Designing an antibody against a Burkholderia LysR family regulator

A valine sits on a loop of the target, a LysR family transcriptional regulator from Burkholderia, and the starting antibody Fv gathers around both its side chain and its backbone. Nearby helices and strands offer a mix of hydrophobic and acidic surface. Every structure and binding effect described here is a computational prediction, not a measurement.

Target sequence: MNLLEAMRVFVAVVEHGGLSGAASELKLDEAQVSDRIDCLERYLGCRLLQCRVHDVACTDAGVAFHVCCRRTLSAVEQAIDSAGAQAPDAHDTAHCTDFPPPGAARASSQRLSP

Starting antibody: VH: QVQLQESGPGLVKPSETLSLTCTVSGFVSRWDHFHWVRQAPGKGLEWLGVINTDGETDYNTPFTSRLTISVDTSKNQFSLKLSSVTAADTAVYYCARSDDHPLDHWGQGTLVTVSS VL: EIVLTQSPDFQSVTPKEKVTITCRASQSVRKNLHWYQQKPDQSPKLLIKHASTLQSGIPSRFSGSGSGTDFTLTINSLEAEDAATYYCQQSYSYPWTFGQGTKLEIK

This is the structural model for those sequences.
Amino acid sequence: MNLLEAMRVFVAVVEHGGLSGAASELKLDEAQVSDRIDCLERYLGCRLLQCRVHDVACTDAGVAFHVCCRRTLSAVEQAIDSAGAQAPDAHDTAHCTDFPPPGAARASSQRLSP
Amino acid sequence: QVQLQESGPGLVKPSETLSLTCTVSGFVSRWDHFHWVRQAPGKGLEWLGVINTDGETDYNTPFTSRLTISVDTSKNQFSLKLSSVTAADTAVYYCARSDDHPLDHWGQGTLVTVSS
Amino acid sequence: EIVLTQSPDFQSVTPKEKVTITCRASQSVRKNLHWYQQKPDQSPKLLIKHASTLQSGIPSRFSGSGSGTDFTLTINSLEAEDAATYYCQQSYSYPWTFGQGTKLEIK
Repeated sequence: MNLLEAMRVFVAVVEHGGLSGAASELKLDEAQVSDRIDCLERYLGCRLLQCRVHDVACTDAGVAFHVCCRRTLSAVEQAIDSAGAQAPDAHDTAHCTDFPPPGAARASSQRLSP
Repeated sequence: QVQLQESGPGLVKPSETLSLTCTVSGFVSRWDHFHWVRQAPGKGLEWLGVINTDGETDYNTPFTSRLTISVDTSKNQFSLKLSSVTAADTAVYYCARSDDHPLDHWGQGTLVTVSS
Repeated sequence: EIVLTQSPDFQSVTPKEKVTITCRASQSVRKNLHWYQQKPDQSPKLLIKHASTLQSGIPSRFSGSGSGTDFTLTINSLEAEDAATYYCQQSYSYPWTFGQGTKLEIK
């Protein structure tokens, strides 16, 4: 299982409030989305989401894990951006030592490819 | 591949309880929702209600006092009971599945006639 | 409850022609609108999900469009086997509701 992918899927489900919005954003089938959530929960040993007849809701663990996922994914994006922005012979100060501020861009890592 | 099959009596007397079972093959997911939909002869489709694998339900407003949907996951079955039936409840009854918003799998339907 | 009104109720159509069926919702259902085909003595079959996504195994002559309150099912180059009743259905809120249906017949 790709844990980083599973975290992205989980965040998308939480933030869309369901499987269909997450599937559309990630260009996956809903079955692929639900399978990745099931795998993530098996790996963690706890239930993160509850599938109610009206909606998909976080458990208490899901709320906490969402916060952690947001921070982790933001840090990964920031690390990718920093690597792409590095000057060839720069005597750089460290660009980041911690997680980025809230509201970091949702952009993909494609900024590295001109 | 998911398959659904309705079963139950085809004839029910007025004022009695209509009782149907939907047997699901291949069903395992906690993300699946199961629905009952009916169609009176020559008429359109009418959504009756939904159940998830935890037994949580929601019913169409006119049926809230008469309709019970239940699930038995150990038998891969969900059921419908509609009490106090009248001739207006004569219809083909379908069970259907969703794991998304659309009803992507339907049973063949079973005709239930309410007659003396 | 969200009411879905289809137009027309009935249409007799020559093979190979283009057919357009509309569905109007009494309030916005965003893209949570689906289309079903029902042939005589058969159960409904899903054609289009989420307004415009073609279900796997459905011929490409079927297409859907719209969002909010106004939706369209289009059949390009009608085939004889497309004689059926077509229903729209919203899944935006419970209770889920269907349109009254549009019956297509072949001339």

Numbering runs sequentially along each chain, without an antibody scheme. At the start, heavy-chain Trp31 lies against target Leu19, Ser34, Ile37, Leu49, Cys51 and Val56 and hydrogen-bonds to Asp38. Heavy-chain Arg30 forms salt bridges with target Asp38 and Glu41. The target's loop valine, Val53, meets both antibody chains, while its Glu30 faces CDR-H3.

The first design carries heavy-chain p.Glu56Asp/p.Asp58Asn/p.Asp100Thr and is predicted to bind far worse than the start. Heavy-chain Glu56 normally hydrogen-bonds to the target Val53 backbone, and heavy-chain Asp58 to target His54. Shortening one and neutralizing the other may loosen that loop, but the model finds no reliable placement to confirm this.

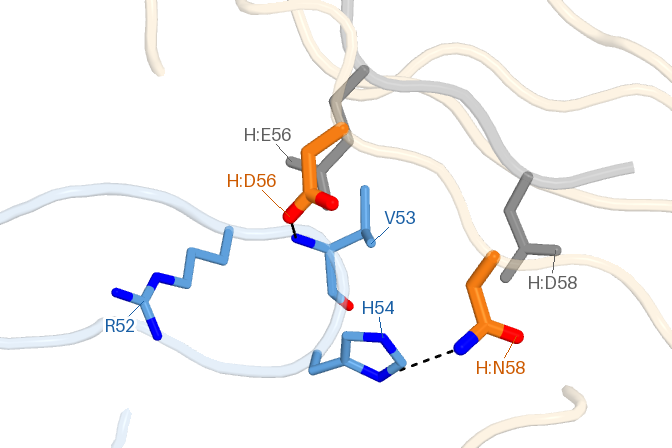
Heavy-chain p.Glu56Asp/p.Asp58Asn is shown with old side chains in gray, new ones in orange, and target Arg52, Val53 and His54 in blue. Only one of the repeated predictions is pictured each time, with dashes for its possible hydrogen bonds; a bond that most other predictions lack is treated as absent in the text.

Heavy-chain p.Ile51Met/p.Glu56Thr with light-chain p.Tyr94Thr gives a large predicted loss. Heavy-chain Ile51 only grazes target Val53, whereas the replaced glutamate and tyrosine both bond to its backbone. Threonines may be too short to keep those bonds, though the new arrangement is uncertain.

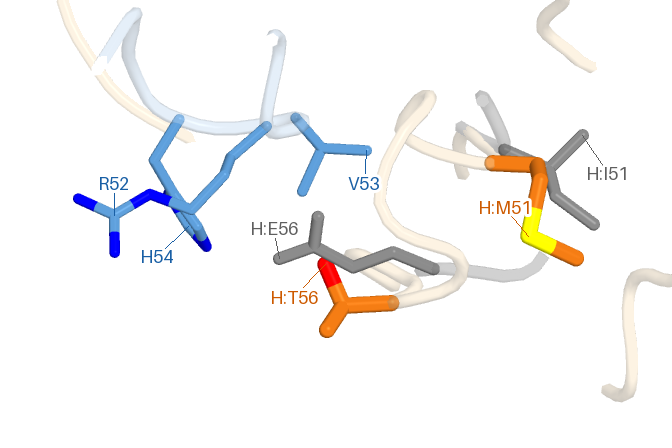
Heavy-chain p.Ile51Met/p.Glu56Thr is overlaid on the earlier pose beside target Arg52, Val53 and His54.

With heavy-chain p.His33Asp/p.Asp99Leu/p.Asp100Gly, predicted binding is about unchanged, so the start is retained. Negative charge leaves the vicinity of target Glu30, which gains a salt bridge to light-chain Lys49, and the new leucine rests against target Leu19, Glu30 and Ala31. However, heavy-chain position 33 lets go of target Cys51 and Val53, and heavy-chain Asn52 loses its bond to the Cys51 backbone. These effects plausibly cancel.

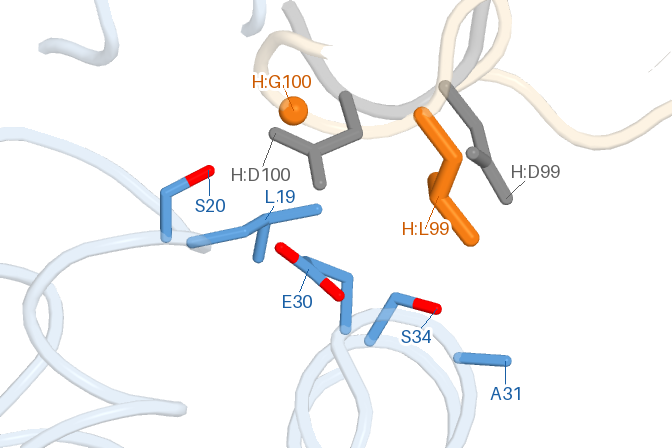
Heavy-chain p.Asp99Leu/p.Asp100Gly appears with target Leu19, Ser20, Glu30 and Ala31.

Heavy-chain p.Asn52Ser/p.Asp100Glu is predicted to impair binding. The longer glutamate reaches the backbone of target Leu19 and Ser20, but serine gives up the asparagine's bond to target Cys51 and its packing against Val53. The loss at the loop may outweigh the new bonds.

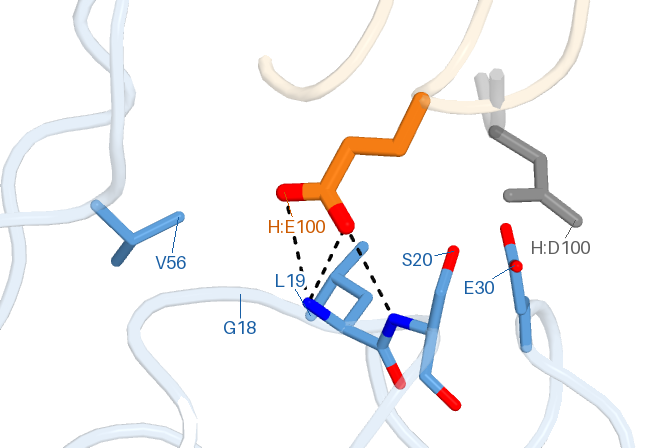
Heavy-chain p.Asp100Glu is drawn near target Gly18, Leu19, Ser20 and Glu30.

A design with heavy-chain p.Arg30Tyr/p.Asn52Met/p.Glu56Phe is much less likely to bind, by the model. No dependable structure emerges, but tyrosine cannot reproduce the arginine's salt bridges, and the other replacements lack the polar groups that bonded to the backbone of target Cys51 and Val53.

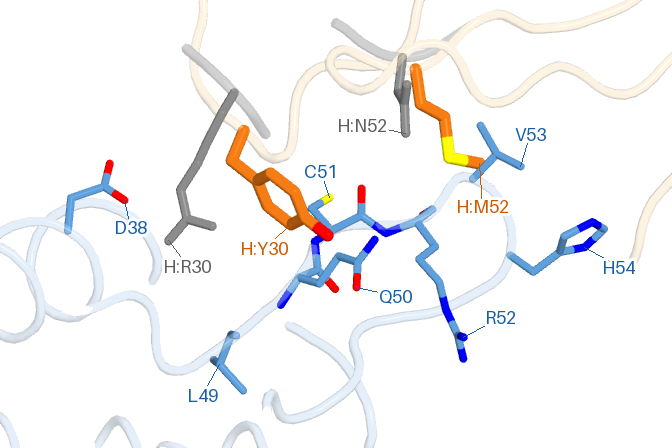
Heavy-chain p.Arg30Tyr/p.Asn52Met is overlaid on the earlier pose near target Asp38, Leu49, Cys51 and Val53.

Heavy-chain p.His33Tyr/p.Val50Met brings a large predicted loss. Both original residues lie against target Val53, and both replacements are bigger. Crowding is a reasonable inference, although the antibody's position is too uncertain to show it.

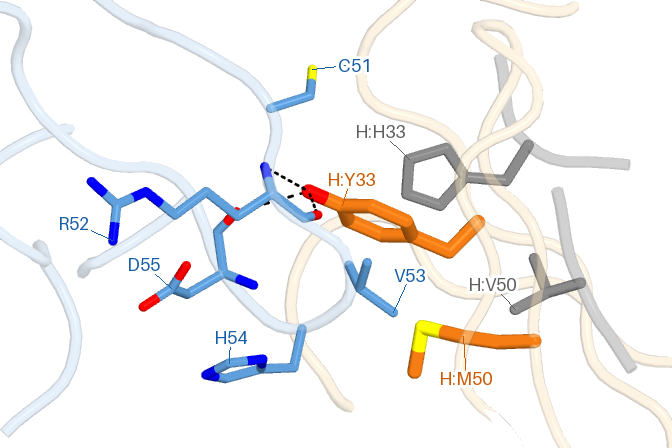
Heavy-chain p.His33Tyr/p.Val50Met is shown beside target Cys51 through Asp55.

Combining heavy-chain p.His33Ser/p.Asp100Arg with light-chain p.Tyr94Val is predicted to impair binding severely. Arginine might seem a good partner for target Glu30, but the other mutations remove rings that flank target Val53. Without a trustworthy structure, the arginine's own effect remains unknown.

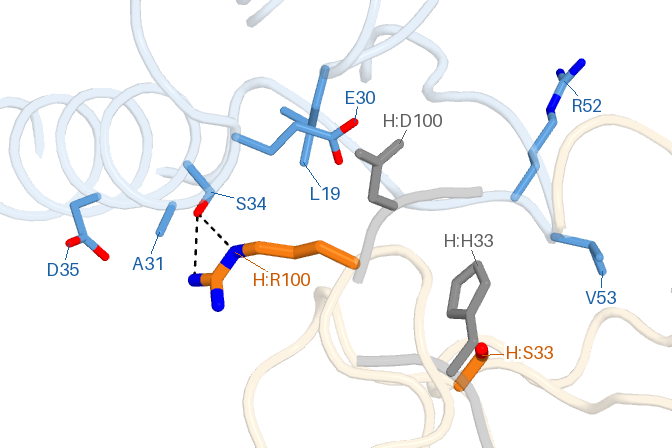
Heavy-chain p.His33Ser/p.Asp100Arg appears with target Leu19, Glu30, Asp35, Arg52 and Val53.

Heavy-chain p.Asp99Leu/p.His101Asp is predicted to improve binding and becomes the best design so far. Leucine again replaces an acid near target Glu30 and covers Leu19, Glu30 and Ala31, and the light-chain Lys49 salt bridge to Glu30 reappears. Heavy-chain Asp100 settles against target Leu19 and Ser20, while heavy-chain position 101 only brushes Ser20 before and after. Trading repulsion for hydrophobic contact probably helps, this time with heavy-chain His33 intact, though neither mutation is tested alone.

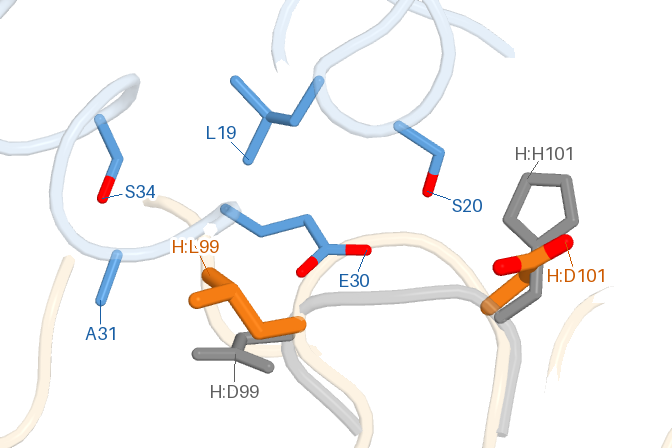
Heavy-chain p.Asp99Leu/p.His101Asp is drawn with target Leu19, Ser20, Glu30 and Ala31.

On that new background, heavy-chain p.Arg30Glu/p.Val50Glu with light-chain p.Tyr94Lys is predicted to bind far worse. The complex is unresolved, but the old arrangement would put an acid opposite target Asp38 and Glu41 and new charges around hydrophobic Val53, both likely costly.

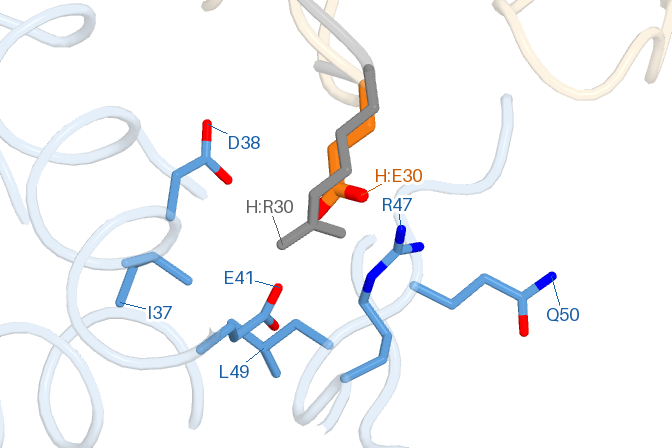
Heavy-chain p.Arg30Glu is overlaid on the earlier pose near target Asp38, Glu41, Arg47 and Leu49.

Heavy-chain p.Asp54Phe/p.Asp100Gly with light-chain p.Tyr94Thr yields a predicted gain, and all three mutations join the best design so far. Their own contacts do not explain it: phenylalanine hardly reaches target Cys51, glycine surrenders hydrogen bonds to Leu19 and Ser20, and threonine keeps His54 but releases Val53. Elsewhere, heavy-chain His33 gains a bond to the target Val53 backbone and heavy-chain Asp101 a backbone bond to target Ser20, while heavy-chain Asn52 and light-chain His50 lose bonds. The loops may be resettling, perhaps helped by carrying less negative charge toward an acidic site.

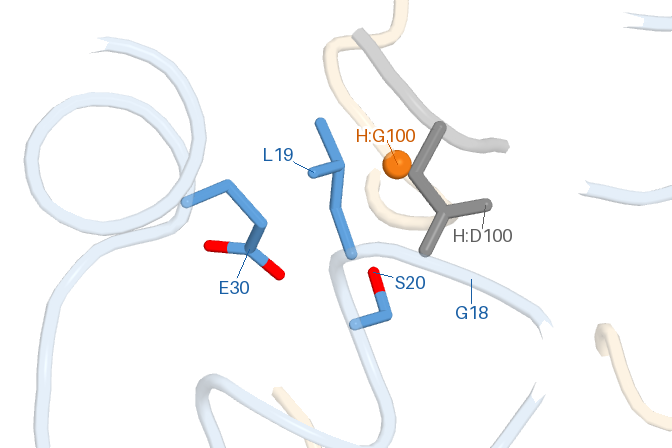
Heavy-chain p.Asp100Gly is shown beside target Gly18, Leu19, Ser20 and Glu30.

Adding heavy-chain p.Val28Ile/p.Thr53Ile/p.Pro102Glu leaves predicted binding much the same, and these mutations are not kept. Neither of the first two positions holds a lasting contact before or after. Glutamate swaps proline's packing on target Glu30 for a like charge, possibly offset by a new hydrogen bond from heavy-chain Asp101 to target Ser20.

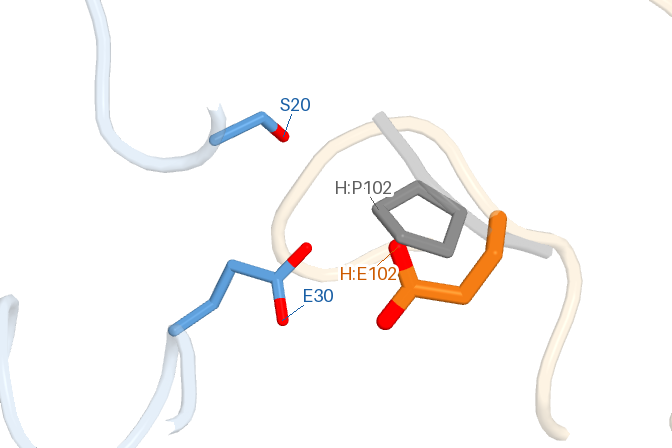
Heavy-chain p.Pro102Glu appears with target Ser20 and Glu30.

Heavy-chain p.Arg30Val/p.Glu56Trp with light-chain p.His50Ser makes the antibody much less likely to bind, by the model. The mutations remove the arginine's charge, the glutamate that bonds to target Val53, and a histidine that touches target Ser20 and Ser24 and bonds to Glu30. With no credible new complex, any of these could be responsible.

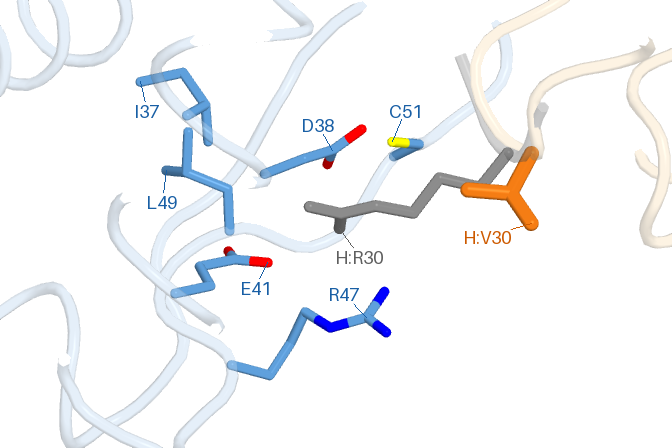
Heavy-chain p.Arg30Val is overlaid on the earlier pose beside target Asp38, Glu41, Arg47 and Cys51.

For heavy-chain p.Asp58Glu/p.Leu99Phe, the result is a large predicted loss. Glutamate keeps the bond to target His54 but no longer packs there, and phenylalanine retains target Glu30 and Ala31 but misses Leu19. Heavy-chain Asp101 and Pro102 also lose packing. Despite new hydrogen bonds elsewhere, the larger side chains seem to spoil a close fit.

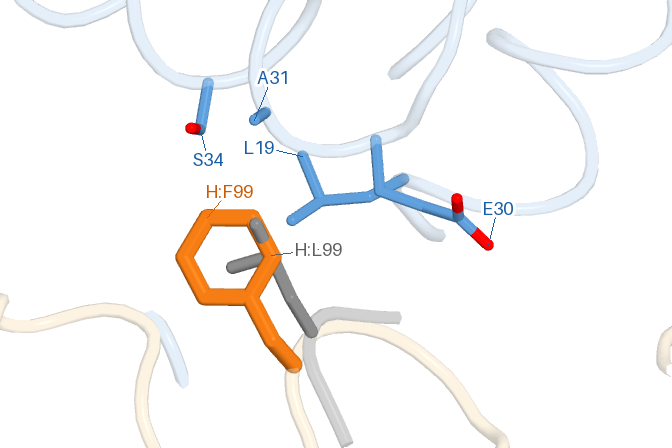
Heavy-chain p.Leu99Phe is drawn with target Leu19, Glu30, Ala31 and Ser34.

Heavy-chain p.Arg30Val with light-chain p.Lys49His/p.His50Thr is predicted to bind far worse than the best design so far. The lysine normally pairs with target Asp29 and Glu30, and the arginine with Asp38 and Glu41. Leaving both acidic patches without their partners is a likely cause, though no reliable structure results.

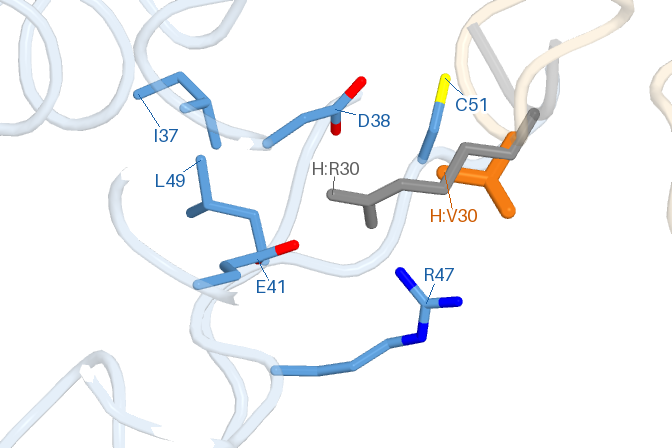
Heavy-chain p.Arg30Val is shown near target Asp38, Glu41, Arg47 and Leu49.

Heavy-chain p.Arg30Asp/p.Glu56Leu/p.Pro102Gly is predicted to impair binding greatly. The placement is again uncertain. Aspartate would presumably repel target Asp38 and Glu41, leucine's side chain cannot hydrogen-bond to Val53, and glycine removes the ring resting on Glu30.

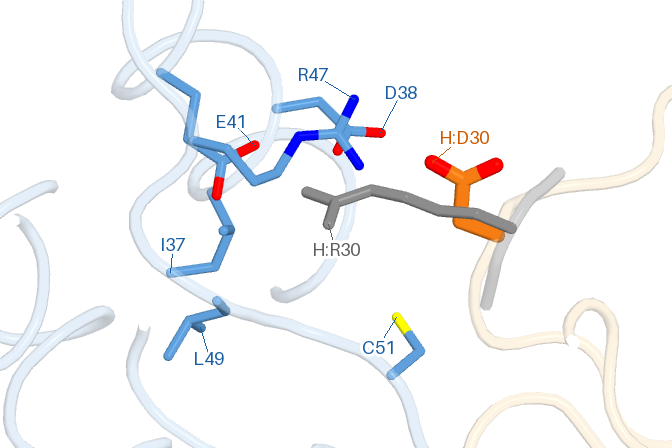
Heavy-chain p.Arg30Asp is overlaid on the earlier pose with target Asp38, Glu41, Arg47 and Leu49.

The best design overall carries heavy-chain p.Asp54Phe/p.Asp99Leu/p.Asp100Gly/p.His101Asp and light-chain p.Tyr94Thr. It has a confidently modelled interface and is predicted to bind far better than the start.

Final antibody: VH: QVQLQESGPGLVKPSETLSLTCTVSGFVSRWDHFHWVRQAPGKGLEWLGVINTFGETDYNTPFTSRLTISVDTSKNQFSLKLSSVTAADTAVYYCARSLGDPLDHWGQGTLVTVSS VL: EIVLTQSPDFQSVTPKEKVTITCRASQSVRKNLHWYQQKPDQSPKLLIKHASTLQSGIPSRFSGSGSGTDFTLTINSLEAEDAATYYCQQSYSTPWTFGQGTKLEIK

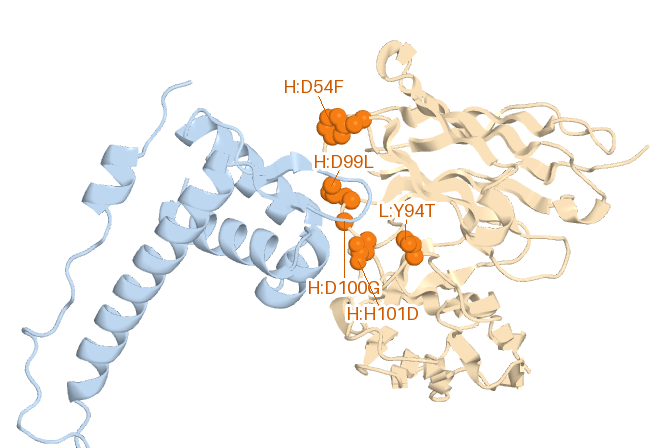
The whole final complex shows the target in pale blue and the antibody in pale orange, with side chains that differ from the start as orange spheres.

The predictions favor positive partners for the target's acidic patches: heavy-chain Arg30 for target Asp38 and Glu41, and light-chain Lys49 for target Asp29 and Glu30, supported by light-chain His50. Heavy-chain Trp31 covers the hydrophobic surface, although no mutation tests it. Heavy-chain position 99 appears to suit a medium aliphatic side chain, with leucine preferred to aspartate or phenylalanine.

Around target Val53 and His54, the predictions favor compact heavy-chain Val50 and the hydrogen-bonding heavy-chain His33, Glu56 and Asp58. Small residues can serve at heavy-chain position 100 and light-chain position 94, depending on their companions. Because mutations always come in groups, individual preferences remain inferences. Still, the predictions argue against replacing heavy-chain Arg30 or Glu56, and against adding bulk around the target's loop valine.